# Fitting a helical minibinder to a cupin domain

A lysine stands on one of the target's loops, next to a proline, offering a binder both a positive charge and a long hydrocarbon stem. Beside it run strands that mix greasy and charged side chains. The target is a cupin domain-containing protein from Actinomycetes, and the binder is a 78-residue helical miniprotein. All structures and binding effects described here come from prediction, not experiment.

Target sequence: MTDVQDPRLVAGVPWPVIQGDDDAVIYFEDRPWVEMRDLGYTGSFIKVVSVDRENGEVIFLYDMAPNTQFPIHEHKCRVIAYTISGAWWYDSRESLVEGTTIIEGIGSTHIPQSGEEGFRAFVVLLTKPGQKVFLRRQHPKTLDVLELDYDYFERLMNLTDGPEVHQVKGWPTDHL

Starting binder sequence: GKLDKLTDSQLKMMMLYAVPNGKDDPELQEVYQDLSKEATPEIRKRLVKAHEKVLKEKGIDPKESPVQFDEELNIIFV

Backbone model:
Amino acid sequence: MTDVQDPRLVAGVPWPVIQGDDDAVIYFEDRPWVEMRDLGYTGSFIKVVSVDRENGEVIFLYDMAPNTQFPIHEHKCRVIAYTISGAWWYDSRESLVEGTTIIEGIGSTHIPQSGEEGFRAFVVLLTKPGQKVFLRRQHPKTLDVLELDYDYFERLMNLTDGPEVHQVKGWPTDHL
Amino acid sequence: GKLDKLTDSQLKMMMLYAVPNGKDDPELQEVYQDLSKEATPEIRKRLVKAHEKVLKEKGIDPKESPVQFDEELNIIFV
């Protein structure tokens, strides 16, 4: 039997599936995981849950391999990140562990690093409708730049094949 | 040079990386030193300002930064 009969995961169950002009229930098991290989990095995986240009938000899951440094990036939007598991930090002063939430302000610039277990997070980018660039990543040595916008995240959400696409149940780093 | 096309934010990202990581990375040191030498004096001044912003944000005493600048404002690692 391949089905999980969790009422929260199956349409048609009696507890509320909220639907309205602004409400949505998103079943993301079959959404692709994409390894973010931009600028030559490896070990970071993203699963885009939703992209909402009209309300100004992007939602994704993030899975980062152990002892990995995330590329330098600048936030041009507000970011909320809840740590599901593992640990990470960006100033070595404080670790962001399971159960913590960080709110990152516009203009913040970070180099996140994962601990020995990696980390997993639920992330919301709070953008403005029509915003052109939310994040800017830069390679530290070549100085090559990648600018991230709604189109970038929609592309990742819709990828179905290629070497960066990982169709796994659960988390990609469990399969490395 | 190559730095002439970068925004102040991108110059800040260079310093944000170099301050904690540059001391132990000879390849980064060589790359950054070469890039600063190729830059105009105006760009080197902007890089100094970006470095100052990083130090202020991180609460680092400028004398303690592993990134320093010579008389011509070329990058030095100490």
């Amino acid at each position: 039997m391949t089905d999980v009969q969790d009422p929260r995961l199956v349409a048609g169950v009696p507890w509320p599936v909220i639907q309205g002009d602004d409400d949505a229930v998103i079943y993301f098991e079959d959404r692709p995981w994409v390894e973010m290989r931009d600028l030559g990095y490896t070990g970071s995986f993203i699963k885009v849950v939703s992209v909402d240009r009209e309300n100004g938000e992007v939602i994704f899951l993030y899975d980062m391999a152990p002892n990995t440094q995330f590329p330098i990036h600048e936030h041009k939007c507000r970011v909320i990140a809840y740590t599901i598991s593992g640990a990470w930090w960006y100033d070595s002063r404080e670790s962001l562990v399971e159960g913590t939430t960080i709110i990152e302000g516009i203009g913040s610039t970070h180099i996140p690093q994962s601990g020995e277990e990696g980390f997993r997070a639920f992330v919301v980018l709070l953008t403005k409708p029509g915003q052109k660039v939310f994040l800017r990543r830069q390679h530290p040595k070549t100085l090559d730049v990648l600018e991230l916008d709604y189109d970038y995240f929609e592309r990742l959400m819709n990828l179905t094949d290629g070497p960066e696409v990982h169709q796994v149940k659960g988390w990609p780093t469990d399969h490395l | 040079g190559k730095l002439d096309k970068l925004t102040d934010s991108q110059l800040k990202m260079m310093m944000l990386y170099a301050v904690p990581n540059g001391k132990d990375d000879p390849e980064l040191q060589e790359v950054y030193q070469d890039l600063s030498k190729e830059a105009t004096p105006e760009i080197r001044k902007r890089l100094v300002k970006a470095h100052e912003k990083v130090l202020k944000e991180k609460g680092i005493d400028p004398k303690e930064s592993p990134v320093q600048f010579d008389e011509e404002l070329n990058i030095i690692f100490v």

The binder's first helix lies across the target's strands, its second passes that lysine, K141, and its third reaches the target's D91. Each trial alters the parent sequence, meaning the best design so far, and is judged against it. Changes always refer to binder positions.

## The outer contacts

Trial 1 changes K to I at position 2, D to E at position 34 and K to D at position 63. Predicted affinity falls. The binder's K2, in the opening loop, hydrogen-bonds to the backbone of the target's T142, whereas isoleucine has no polar tip and only grazes the target's L143. The binder's M13 also loses contact with the target's R136. Positions 34 and 63 make no lasting contact either way, so position 2 is the likeliest cause, though it is not isolated.

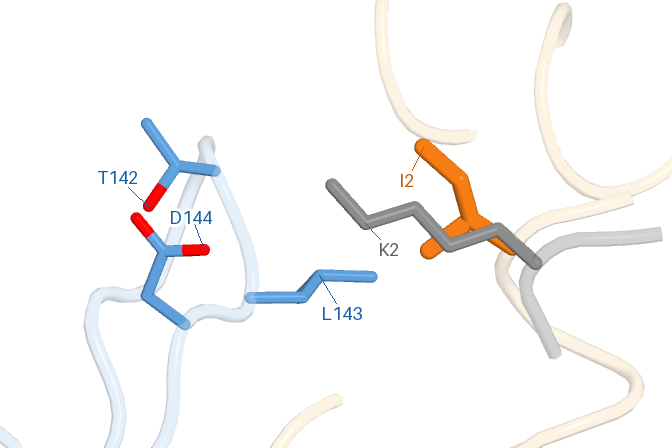
K to I at position 2 near the target's T142, L143 and D144, with the old side chain gray, the new one orange and target residues blue. The close-ups each come from a single predicted structure, whose polar contacts are dashed; the description keeps to bonds found in a majority of the models.

Trial 2 combines M to Y at position 14, N to Y at position 21 and K to R at position 58. The calculation strongly disfavors the set and finds no reliable way to dock it. In the parent, M14 rests on the target's L143, N21 brushes its Q69 and I111, and K58 forms a salt bridge with its D91. All three replacements are bulkier, so crowding is plausible, but none can be singled out.

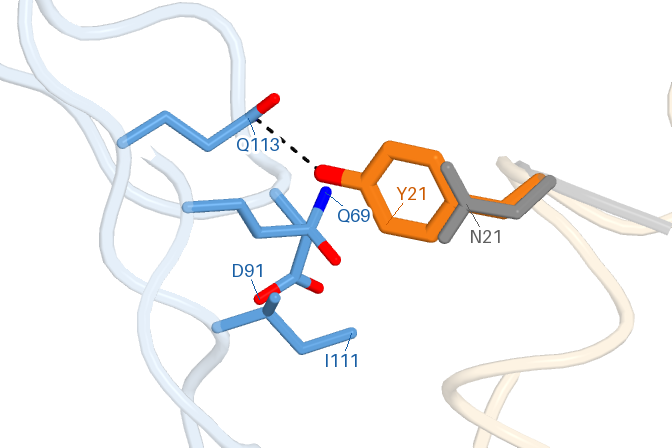
N to Y at position 21, with the target's Q69, D91, I111 and Q113.

Trial 3 changes only K to H at position 58, on the third helix. This is predicted to be highly deleterious, and no convincing complex emerges. Histidine is shorter than lysine and mostly uncharged at neutral pH, so it probably cannot sustain the salt bridge to the target's D91.

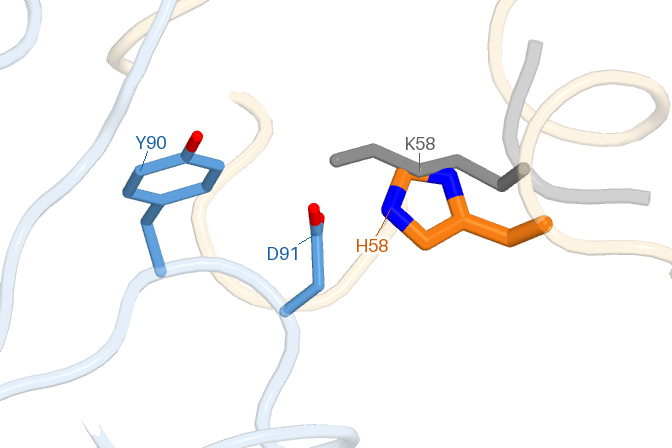
K to H at position 58, overlaid on the parent's pose beside the target's Y90 and D91.

Trial 4, L to F at position 28, underperforms badly in silico. The leucine, on the second helix, lies against the target's K141, while the phenylalanine variant has no dependable placement. A rigid ring may be too large for the space beside this loop.

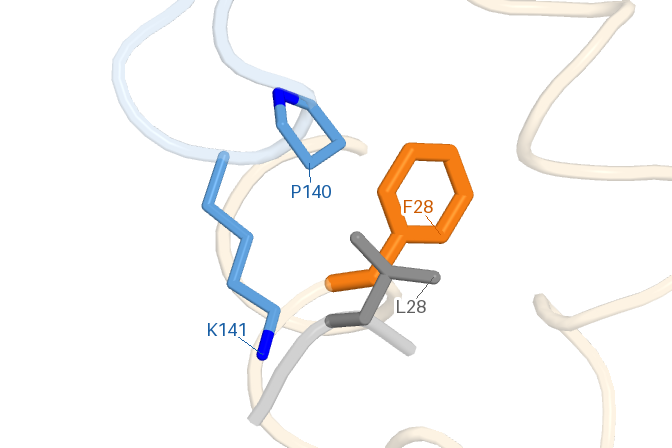
L to F at position 28, next to the target's P140 and K141.

## Along the strands and the K141 loop

Trial 5 changes Q to D at position 10, and predicted affinity rises. The glutamine, on the first helix, lay against the target's R136, Q138 and V145 and hydrogen-bonded to Q138. Aspartate keeps the backbone hydrogen bond to Q138 and forms a salt bridge with R136, a charge pairing that likely outweighs the lost packing. The binder's L6 and Y32 also settle onto the target's L143, and its M14 gains a backbone hydrogen bond to Q138, although its M13 leaves R136. The parent sequence now carries D10.

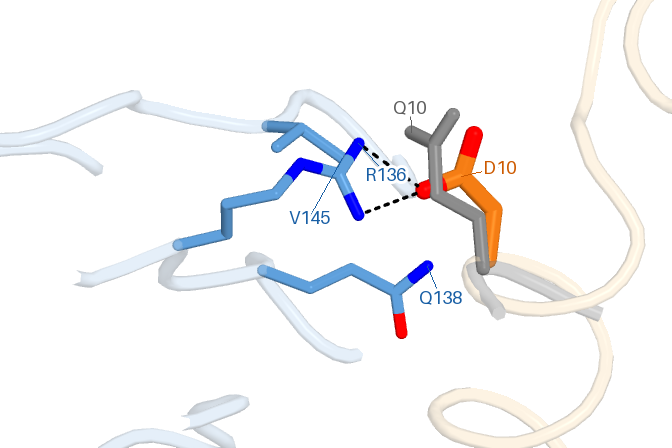
Q to D at position 10, with the target's R136, Q138 and V145.

Trial 6 brings L to G at position 6, K to A at position 12 and L to Q at position 28. Together they are expected to hurt severely, leaving the binder without a credible pose. The parent's L6 covers the target's L143, its L28 meets P140 and K141, and its K12 only skims T109. Removing both leucines takes away nonpolar packing, a reasonable but unproven explanation.

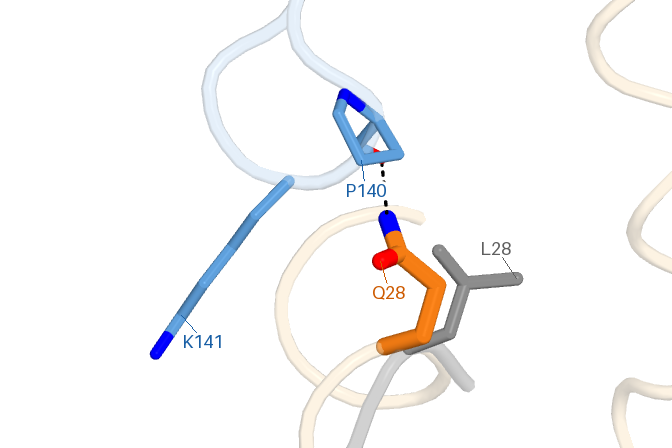
L to Q at position 28, beside the target's P140 and K141.

Trial 7 changes L to V at position 16, E to S at position 27 and Y to Q at position 32. Predicted affinity drops sharply, and the binder shifts on the target. Valine touches the target's I72 and T109 but misses H110 and I111, which leucine reached. Serine cannot replace glutamate's salt bridge to K141, and glutamine loses tyrosine's hydrogen bond to the P140 backbone and its packing on L143. The binder's D25 and L28 also let go of K141, so the damage is too widespread to assign to one change.

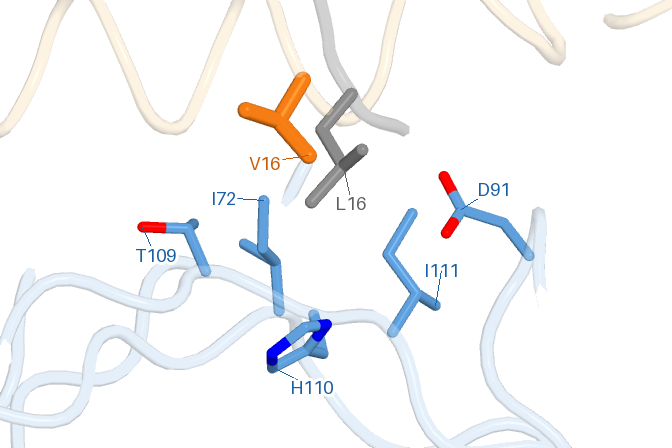
L to V at position 16, among the target's I72, D91, T109, H110 and I111.

Trial 8, K to Q at position 2, is predicted to be neutral. Glutamine makes the same hydrogen bond to the backbone of the target's T142, suggesting that a polar tip is enough and the charge is dispensable. The parent keeps its lysine.

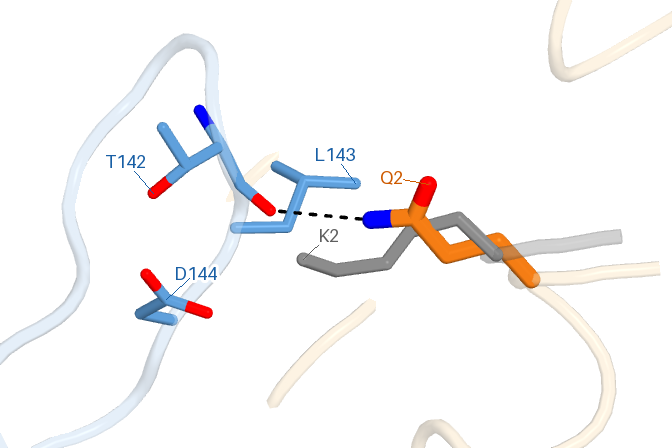
K to Q at position 2, near the target's T142, L143 and D144.

## The surface around I111 and D91

Trial 9 changes Y to Q at position 17, P to F at position 20 and V to H at position 31. The combination is favored by the calculation. Glutamine retains tyrosine's contact with the target's P140 but gives up I72 and I111. Phenylalanine spreads over the target's D91, S92, I111 and Q113, where proline made no lasting contact. Histidine lies against the target's K141 and hydrogen-bonds to its backbone, whereas valine hardly reached it.

Elsewhere, the binder's K58 gains a hydrogen bond to the backbone of the target's T109, while its D25 and L28 lose their contacts with the K141 loop. The new rings plausibly compensate, but the credit belongs to the set, and all three changes enter the parent sequence.

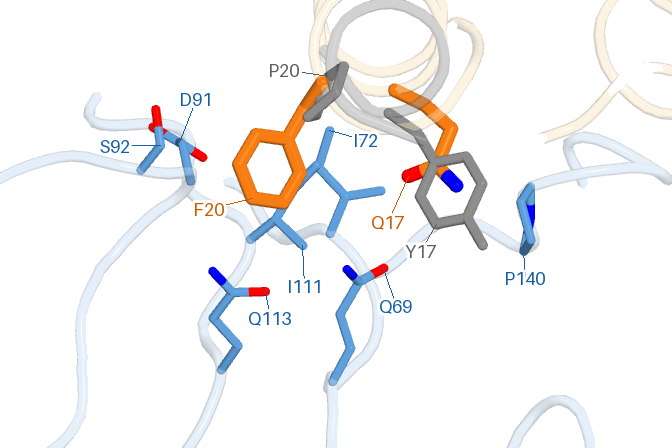
Y to Q at position 17 and P to F at position 20, with the target's Q69, I72, D91, S92, I111, Q113 and P140.

Trial 10 makes K to R at position 12, F to L at position 20 and K to I at position 58. This variant underperforms in silico. Arginine adds a hydrogen bond to the target's T109, but leucine keeps only I111 from the patch that phenylalanine covered. Isoleucine loses all of lysine's contacts, including the salt bridge to the target's D91. That echoes trial 3, though position 20 may contribute too.

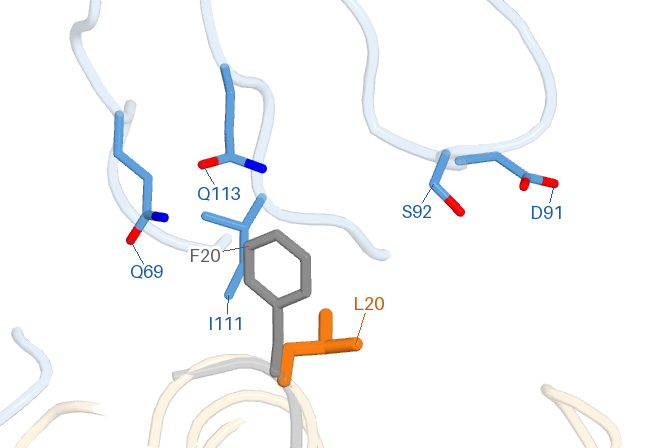
F to L at position 20, with the target's Q69, D91, S92, I111 and Q113.

Trial 11, L to M at position 16, is predicted to be beneficial. Methionine preserves leucine's contacts with the target's I72, D91, T109 and I111 and adds H110. Its longer, flexible chain probably follows this surface more closely, which would also fit the shorter valine's reduced reach in trial 7. The binder's S9 and Q17 gain hydrogen bonds to the target's R136 and Q138, respectively, while its F20 withdraws from I111 and Q113. M16 is carried forward.

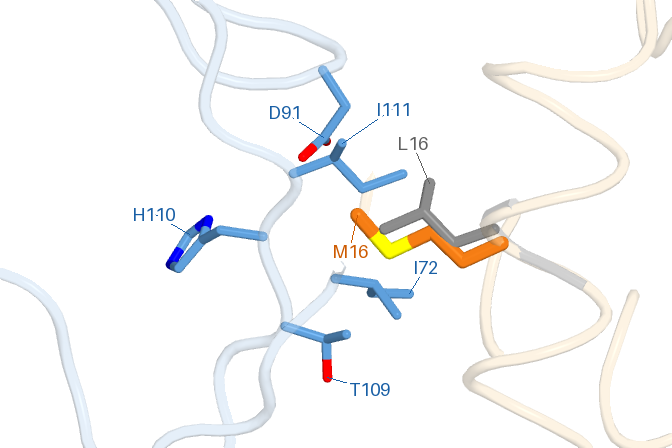
L to M at position 16, among the target's I72, D91, T109, H110 and I111.

Trial 12 changes F to P at position 20, E to L at position 27 and K to S at position 58. The calculation disfavors the result. None of the new residues holds a steady contact, so the salt bridges to the target's K141 and D91 disappear, along with the ring's packing on D91. The binder's M16 also slips off the target's H110 and I111. Any of these losses could matter.

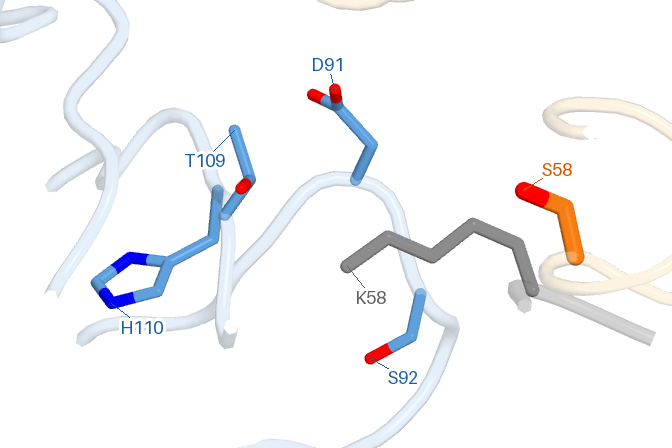
K to S at position 58, near the target's D91, S92, T109 and H110.

## Around L143 and the neighboring loop

Trial 13, M to V at position 14, is expected to hurt. Valine keeps both the backbone hydrogen bond to the target's Q138 and the packing on L143, so the local contacts do not explain the result. Farther away, the binder's K2 releases the target's T142 and its Y32 leaves L143, while its L28 and L35 gain packing. Valine's branched shape, which suits helices poorly, may subtly alter the fit.

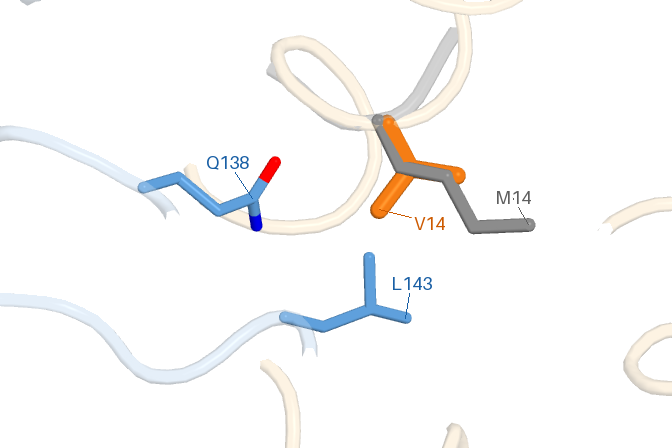
M to V at position 14, with the target's Q138 and L143.

Trial 14 combines K to S at position 12, F to V at position 20 and H to K at position 31. Predicted affinity falls steeply. Serine gives up only a glancing contact, and valine still touches the target's D91 while adding I111. The clearest loss is at position 31, where lysine drops histidine's packing and backbone hydrogen bond at the target's K141. Like charges may repel here, although this change is not tested alone.

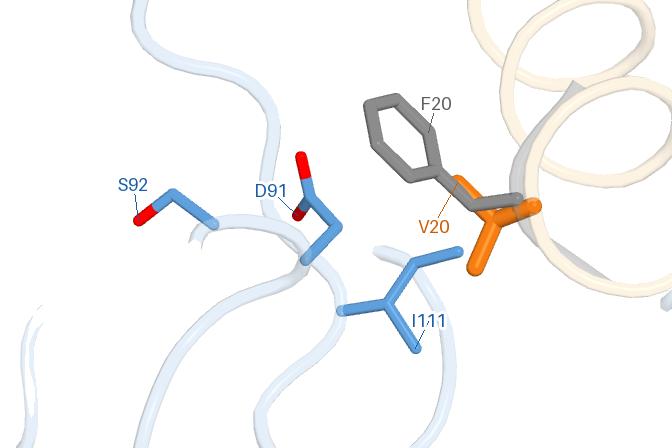
F to V at position 20, beside the target's D91, S92 and I111.

Trial 15, L to D at position 35, is predicted to be strongly deleterious, with no trustworthy docked structure. The leucine only brushes the target's L143, too little to explain so large an effect. A charge here may instead disturb the second helix or the binder's own core.

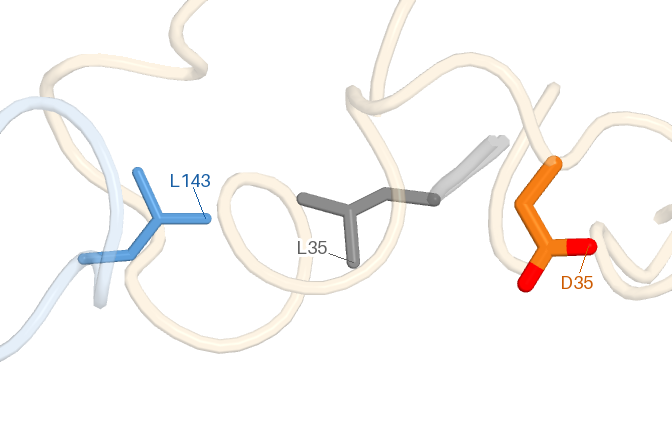
L to D at position 35, overlaid on the parent's pose near the target's L143.

## What the site asks for

The best design is the one from trial 11, carrying D10, M16, Q17, F20 and H31. It far outperforms the starting binder in silico, and its interface is modelled with confidence.

Final binder sequence: GKLDKLTDSDLKMMMMQAVFNGKDDPELQEHYQDLSKEATPEIRKRLVKAHEKVLKEKGIDPKESPVQFDEELNIIFV

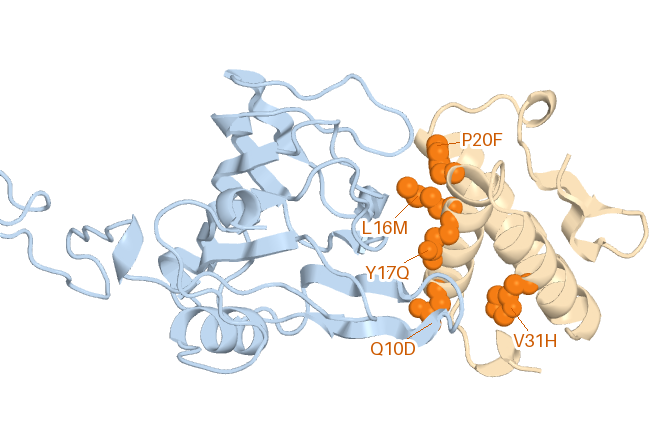
The final complex, with the target pale blue, the binder pale orange and the side chains that differ from the start as orange spheres.

The predictions favor complementary charges: aspartate at binder position 10 for the target's R136, lysine at 58 for its D91 and, on less direct evidence, glutamate at 27 for its K141. Between these, they favor a flexible methionine at 16 across the target's T109, H110 and I111, and nonpolar cover for its L143 from positions 6, 14 and 32.

The backbone of the target's P140, K141 and T142 accepts polar partners, supplied by tyrosine at 32, histidine at 31 and either lysine or glutamine at 2. Glutamine at 17 and phenylalanine at 20 are supported only together with that histidine. The calculations argue against replacing the lysine at 58, shortening 14 to valine, enlarging 28 to phenylalanine or putting aspartate at 35, even though the leucines at those last two positions have little contact with the target in the final model.